Engineer: How does a binder grip a site made largely of loops, where tyrosines and glycines lie among charged side chains? The target is a bacterial protein-tyrosine-phosphatase: MIRVLFVCMGNICRSPTAEGVFRQLLREAQLDGQVETESAGTHGYHVGRPPDPRAQEAARKRGVDISDLRARQVELSDYDYFDYLLVMDRGNLDILLAEAPQAQRDKVRMFLEFAAEASQDEVPDPYYGGDRGFERVLDLVEEGARGFLEHLRRQHGL

The starting minibinder is: NIENLSPEERKELEEVIEEIKEFQVKKYGNDEEDLEEVIERFLNDKEYLQDFFRDHPQNADLKERLRKLGIYPKDWQ

Analyst: Nothing here is measured; structures and binding effects alike are model predictions. Initially, the binder surrounds target Y128 and forms salt bridges with target R132 and R49.

Engineer: Is binding preserved, improved or reduced following Y28L/E64K?

Analyst: Improved, in the prediction, making this candidate the running best. In helix 1, leucine only grazes target Y128, where tyrosine packed. Position 64, in helix 4, has no lasting contact either way. Binder D31 switches its salt bridge from target R132 to R136, while binder E33 and D34 gain contacts with R132. Neither substitution can be credited alone.

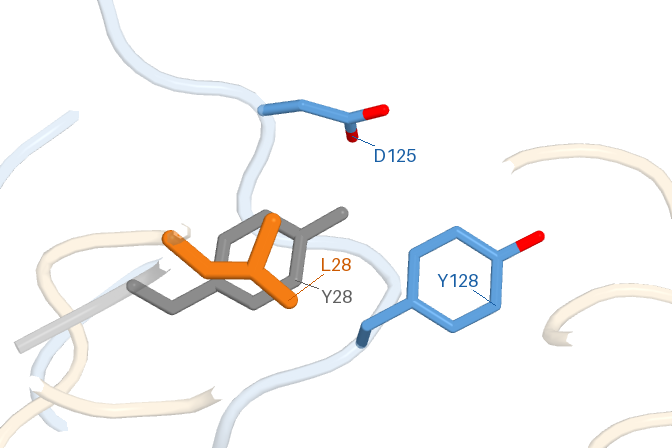
Y28L beside target D125 and Y128, with the old side chain gray, the new one orange and target residues blue. The close-ups each come from a single predicted structure, whose polar contacts are dashed; the text follows the consensus of the predictions, so the two can differ.

Engineer: Is binding impaired by K11E/V16I?

Analyst: Yes, severely, the model predicts, and it finds no reliable pose. Neither helix 1 position steadily touches the target in the running best, so contacts don't explain this.

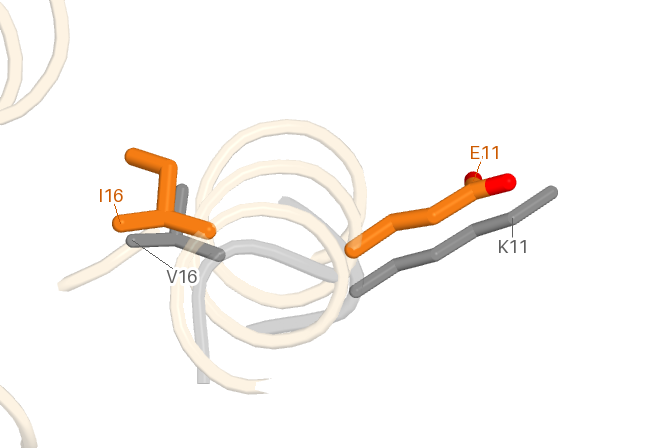
K11E/V16I, with no target residue close enough to draw.

Engineer: Briefly: E33D/R41E and binding?

Analyst: A large predicted loss, with no dependable placement. In helix 2, E33 rested against target R132, and R41 hydrogen-bonded to the backbone of target Y127. Either substitution could be responsible.

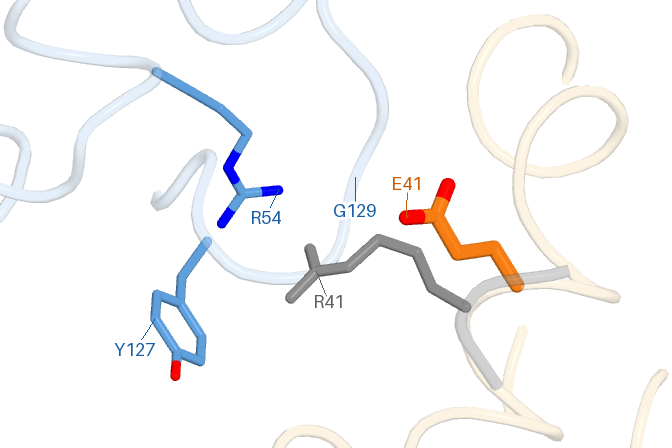
R41E near target R54, Y127 and G129.

Engineer: Does D51W preserve, improve or reduce binding?

Analyst: It greatly reduces predicted binding, leaving the pose uncertain. D51, in helix 3, packed against and hydrogen-bonded with target Y127 and Y128. Tryptophan probably cannot fit this close, polar arrangement.

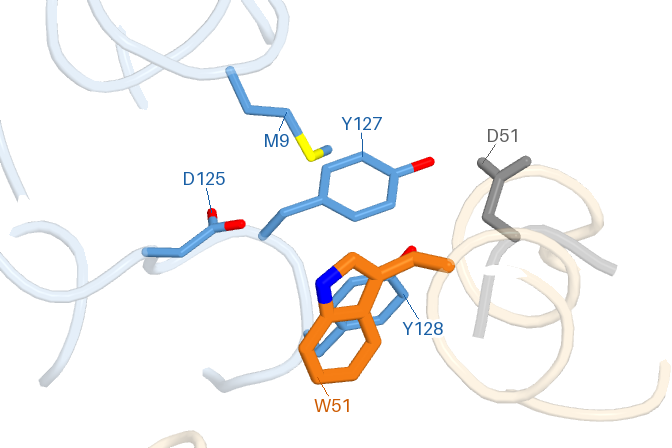
D51W laid onto the earlier pose, near target M9, D125, Y127 and Y128.

Engineer: Is binding impaired by D34E/D55M?

Analyst: Yes, sharply in the model, with no convincing complex. Helix 2's D34 formed a salt bridge with target R132, and helix 3's D55 hydrogen-bonded to target Y128. Glutamate lengthens one side chain and methionine removes the other's carboxylate; either might matter.

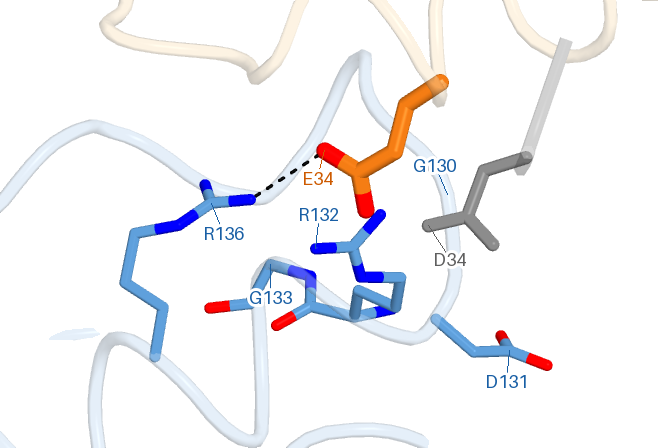
D34E near target G130, D131, R132 and R136.

Engineer: Briefly: Q24A and binding?

Analyst: Predicted to be much weaker, without a settled pose. Q24, in helix 1, hydrogen-bonded to the backbone of target Y128. Alanine gives up both that bond and most of the side chain's bulk.

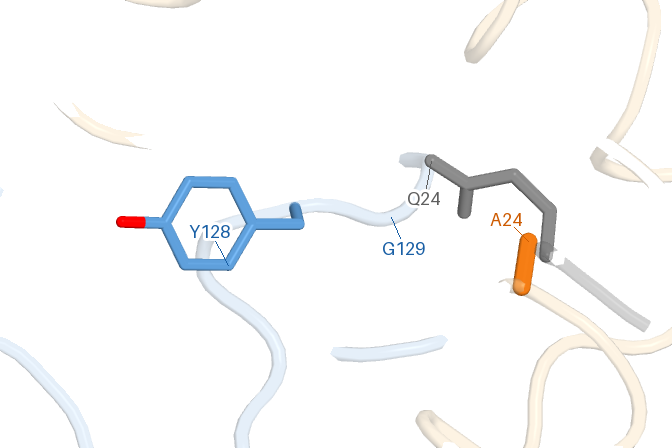
Q24A near target Y128 and G129.

Engineer: Is binding preserved, improved or reduced following E33Y?

Analyst: Greatly reduced, by the prediction, and the docking is unreliable. Binder E33 lay against target R132, and an acid plausibly suits that positive neighbor better than a bulky neutral ring.

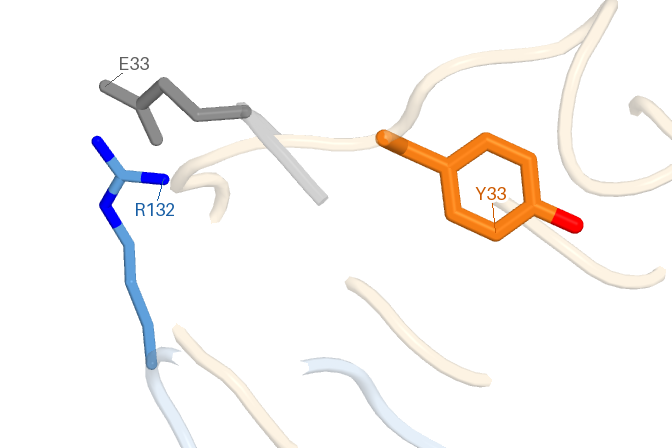
E33Y laid onto the earlier pose, beside target R132.

Engineer: Is binding impaired by Q24L?

Analyst: Not at all; predicted binding is enhanced, and this becomes the running best. Leucine only brushes target Y128, and the hydrogen bonds from binder Q24 and Y48 to its backbone disappear. However, binder N30 now bonds to that backbone, and binder V38 and F42 pack against Y128. Given alanine's result, bulk at position 24 seems more important than hydrogen bonding, perhaps because it positions neighboring residues.

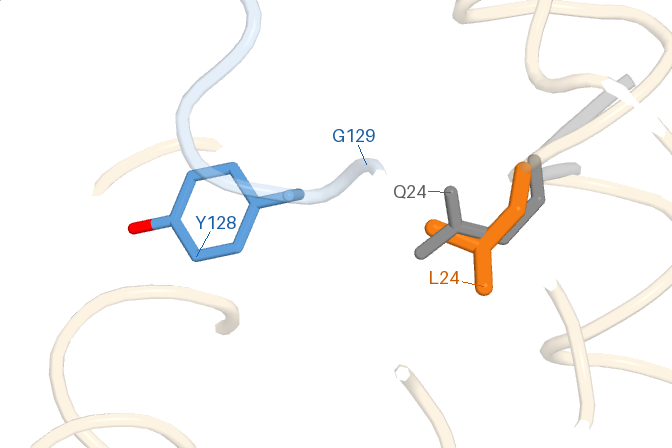
Q24L near target Y128 and G129.

Engineer: Briefly: D34S and binding?

Analyst: A steep predicted decline. Binder D34 nestled against target G130 and held target R132 through a salt bridge and a backbone hydrogen bond. Short, neutral serine keeps no steady contact, and binder D31 also stops packing against R132.

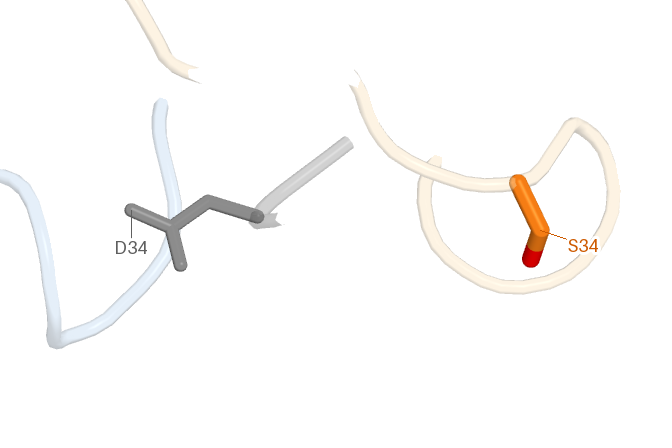
D34S, with the old binder laid onto the new pose and no target residue close enough to draw.

Engineer: Does N30G/D34E preserve, improve or reduce binding?

Analyst: It reduces modelled binding. Glycine in the binder's loop loses N30's hydrogen bond to the backbone of target Y128. Binder E34 still reaches target G130 and R132 but lacks the salt bridge. Binder D31 and E33 gain salt bridges to R132, apparently without compensating.

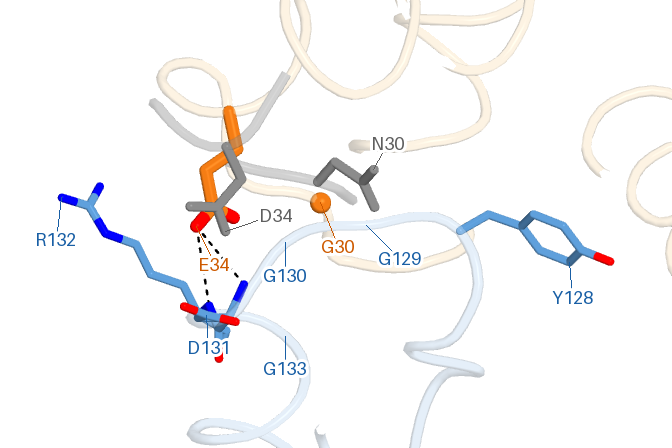
N30G/D34E along the target stretch from Y128 to G133.

Engineer: Is binding impaired by V38I?

Analyst: Yes, heavily, according to the model. V38, in helix 2, sat against target Y128 and G129; isoleucine retains only G129. Packing against glycine means approaching the backbone closely, so there may be no room for an extra methyl.

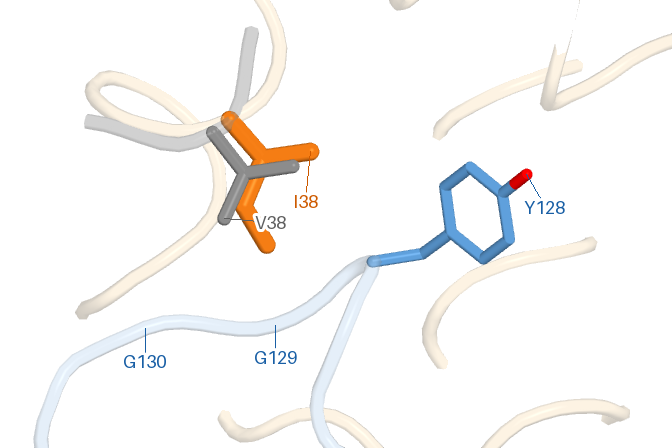
V38I near target Y128, G129 and G130.

Engineer: Briefly: the binder's R54E and binding?

Analyst: Expected to be far weaker, with no trustworthy pose. This helix 3 arginine lay against target Y45. Arginine's long, positive side chain generally suits an aromatic ring better than glutamate does, which may explain the loss.

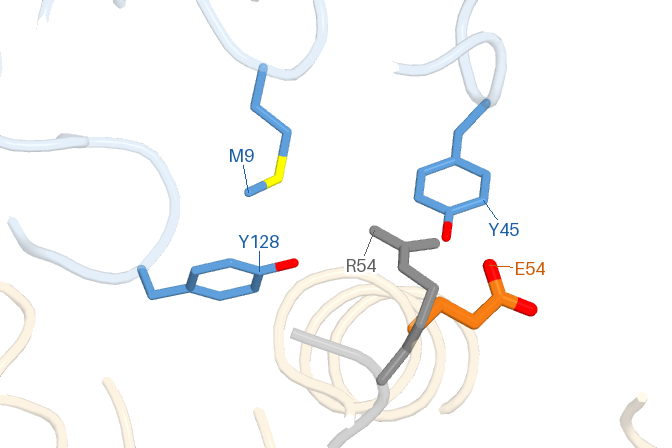
Binder R54E near target M9, Y45 and Y128.

Engineer: Is binding preserved, improved or reduced following R54N/H56W?

Analyst: Greatly reduced in the prediction. Asparagine still contacts target Y45, and tryptophan, in a binder loop, adds target M9 to histidine's contact with target Y128. Meanwhile, binder D34 loses its packing and backbone hydrogen bond with target R132. Local gains may come at a cost elsewhere, though the substitutions' effects cannot be separated.

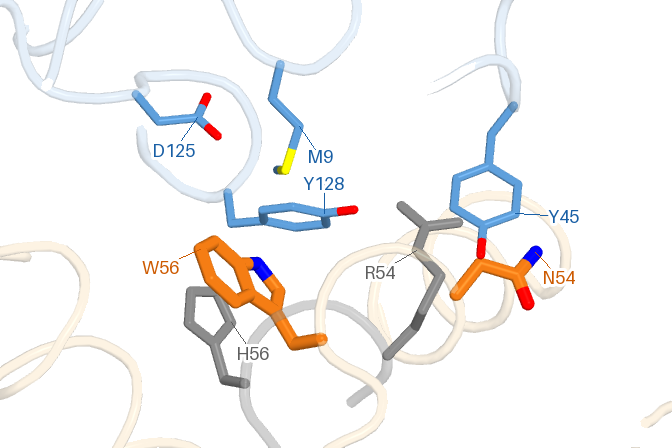
R54N/H56W near target M9, Y45, D125 and Y128.

Engineer: Is binding impaired by R41Q?

Analyst: Yes, computed binding falls sharply and the placement becomes uncertain. Binder R41 sat near target R54, so neutral glutamine might have relieved repulsion. The contacts don't explain this loss.

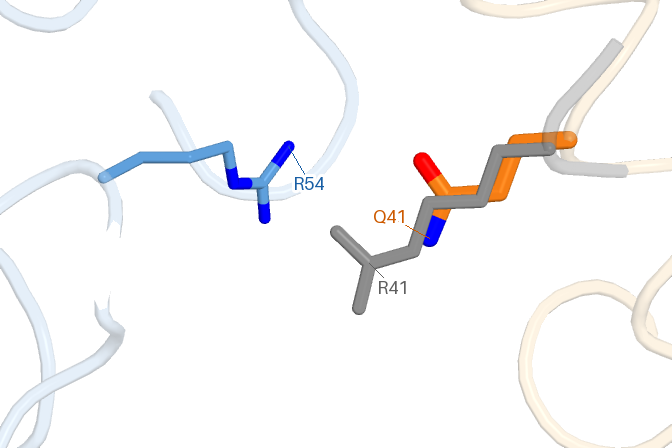
R41Q beside target R54.

Engineer: Briefly: Y48W and binding?

Analyst: It impairs predicted binding. In helix 3, tryptophan keeps tyrosine's contacts with target Y127 and Y128, but binder V38 and F42 lose theirs with Y128. The larger ring may disturb the surrounding packing.

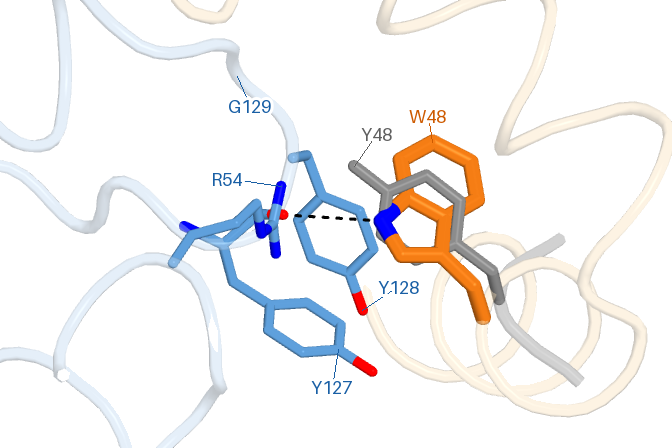
Y48W near target R54, Y127, Y128 and G129.

Engineer: Does L28Y preserve, improve or reduce binding?

Analyst: It improves predicted binding, so this candidate becomes the running best. The restored tyrosine packs against target Y128, which leucine hardly reached, and binder D31's salt bridge returns to target R132. The earlier gain from Y28L/E64K may therefore have come from E64K, or the preference at position 28 may depend on residue 24.

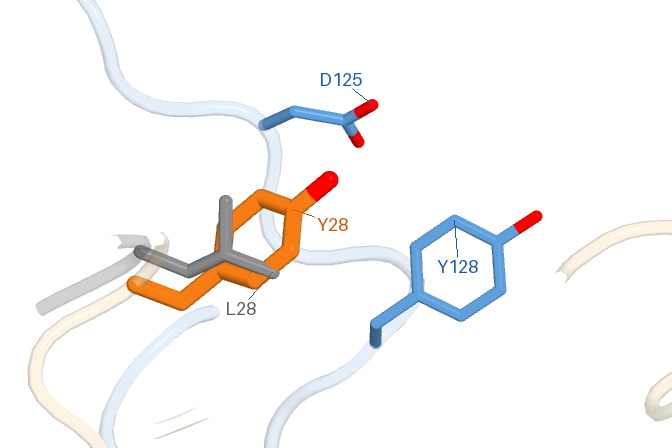
L28Y beside target D125 and Y128.

Engineer: Is binding impaired by E37Q/I39F?

Analyst: No, the model has it enhanced, and both helix 2 substitutions are kept. Binder E37 put a negative charge near target D131; glutamine instead hydrogen-bonds to that residue's backbone and packs against target G130. Position 39 has no persistent target contact before or after. Binder R41 gains a salt bridge with target D52, and binder G29's backbone bonds to target R132. Relieved repulsion is a plausible reason, but I39F may contribute.

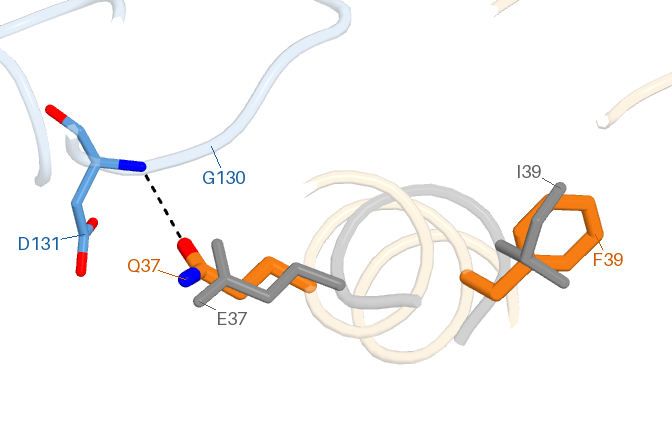
E37Q/I39F with target G130 and D131.

Engineer: Which candidate is best overall?

Analyst: That last one, carrying Q24L/E37Q/I39F/E64K. It is predicted to bind far better than the start, with a confidently modelled interface: NIENLSPEERKELEEVIEEIKEFLVKKYGNDEEDLEQVFERFLNDKEYLQDFFRDHPQNADLKKRLRKLGIYPKDWQ

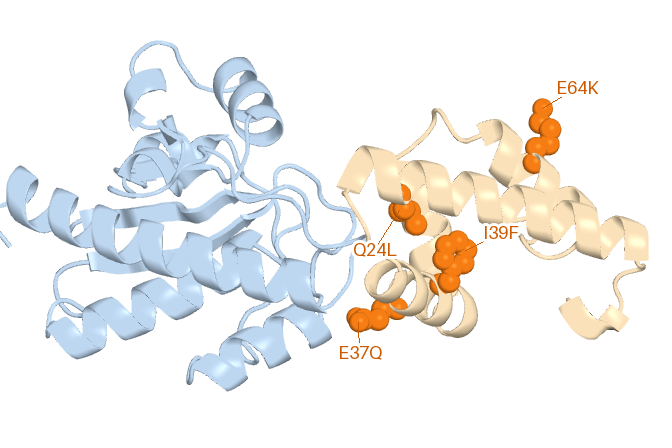
The final complex, with the target pale blue, the binder pale orange and side chains that differ from the start as orange spheres.

Engineer: What does this target want from a binder?

Analyst: The predictions favor enclosing target Y128 with the rings of binder Y28, Y48, F52 and H56 and a compact V38, with leucine nearby at 24. Binder N30, D51 and D55 supply hydrogen bonds to target Y127 and Y128. Around that center, they favor acids at binder 31, 33 and especially an aspartate at 34 near target R132, and binder E47 opposite target R49. Arginines suit binder positions 41 and 54, facing target D52 and Y45 respectively, and a neutral amide probably suits 37.

They disfavor enlarging binder residues 38, 48 or 51, shrinking 24 or 34, putting tyrosine at 33, or replacing either arginine. Even a conservative substitution can carry a large predicted cost beside the target's tyrosine and glycine loop.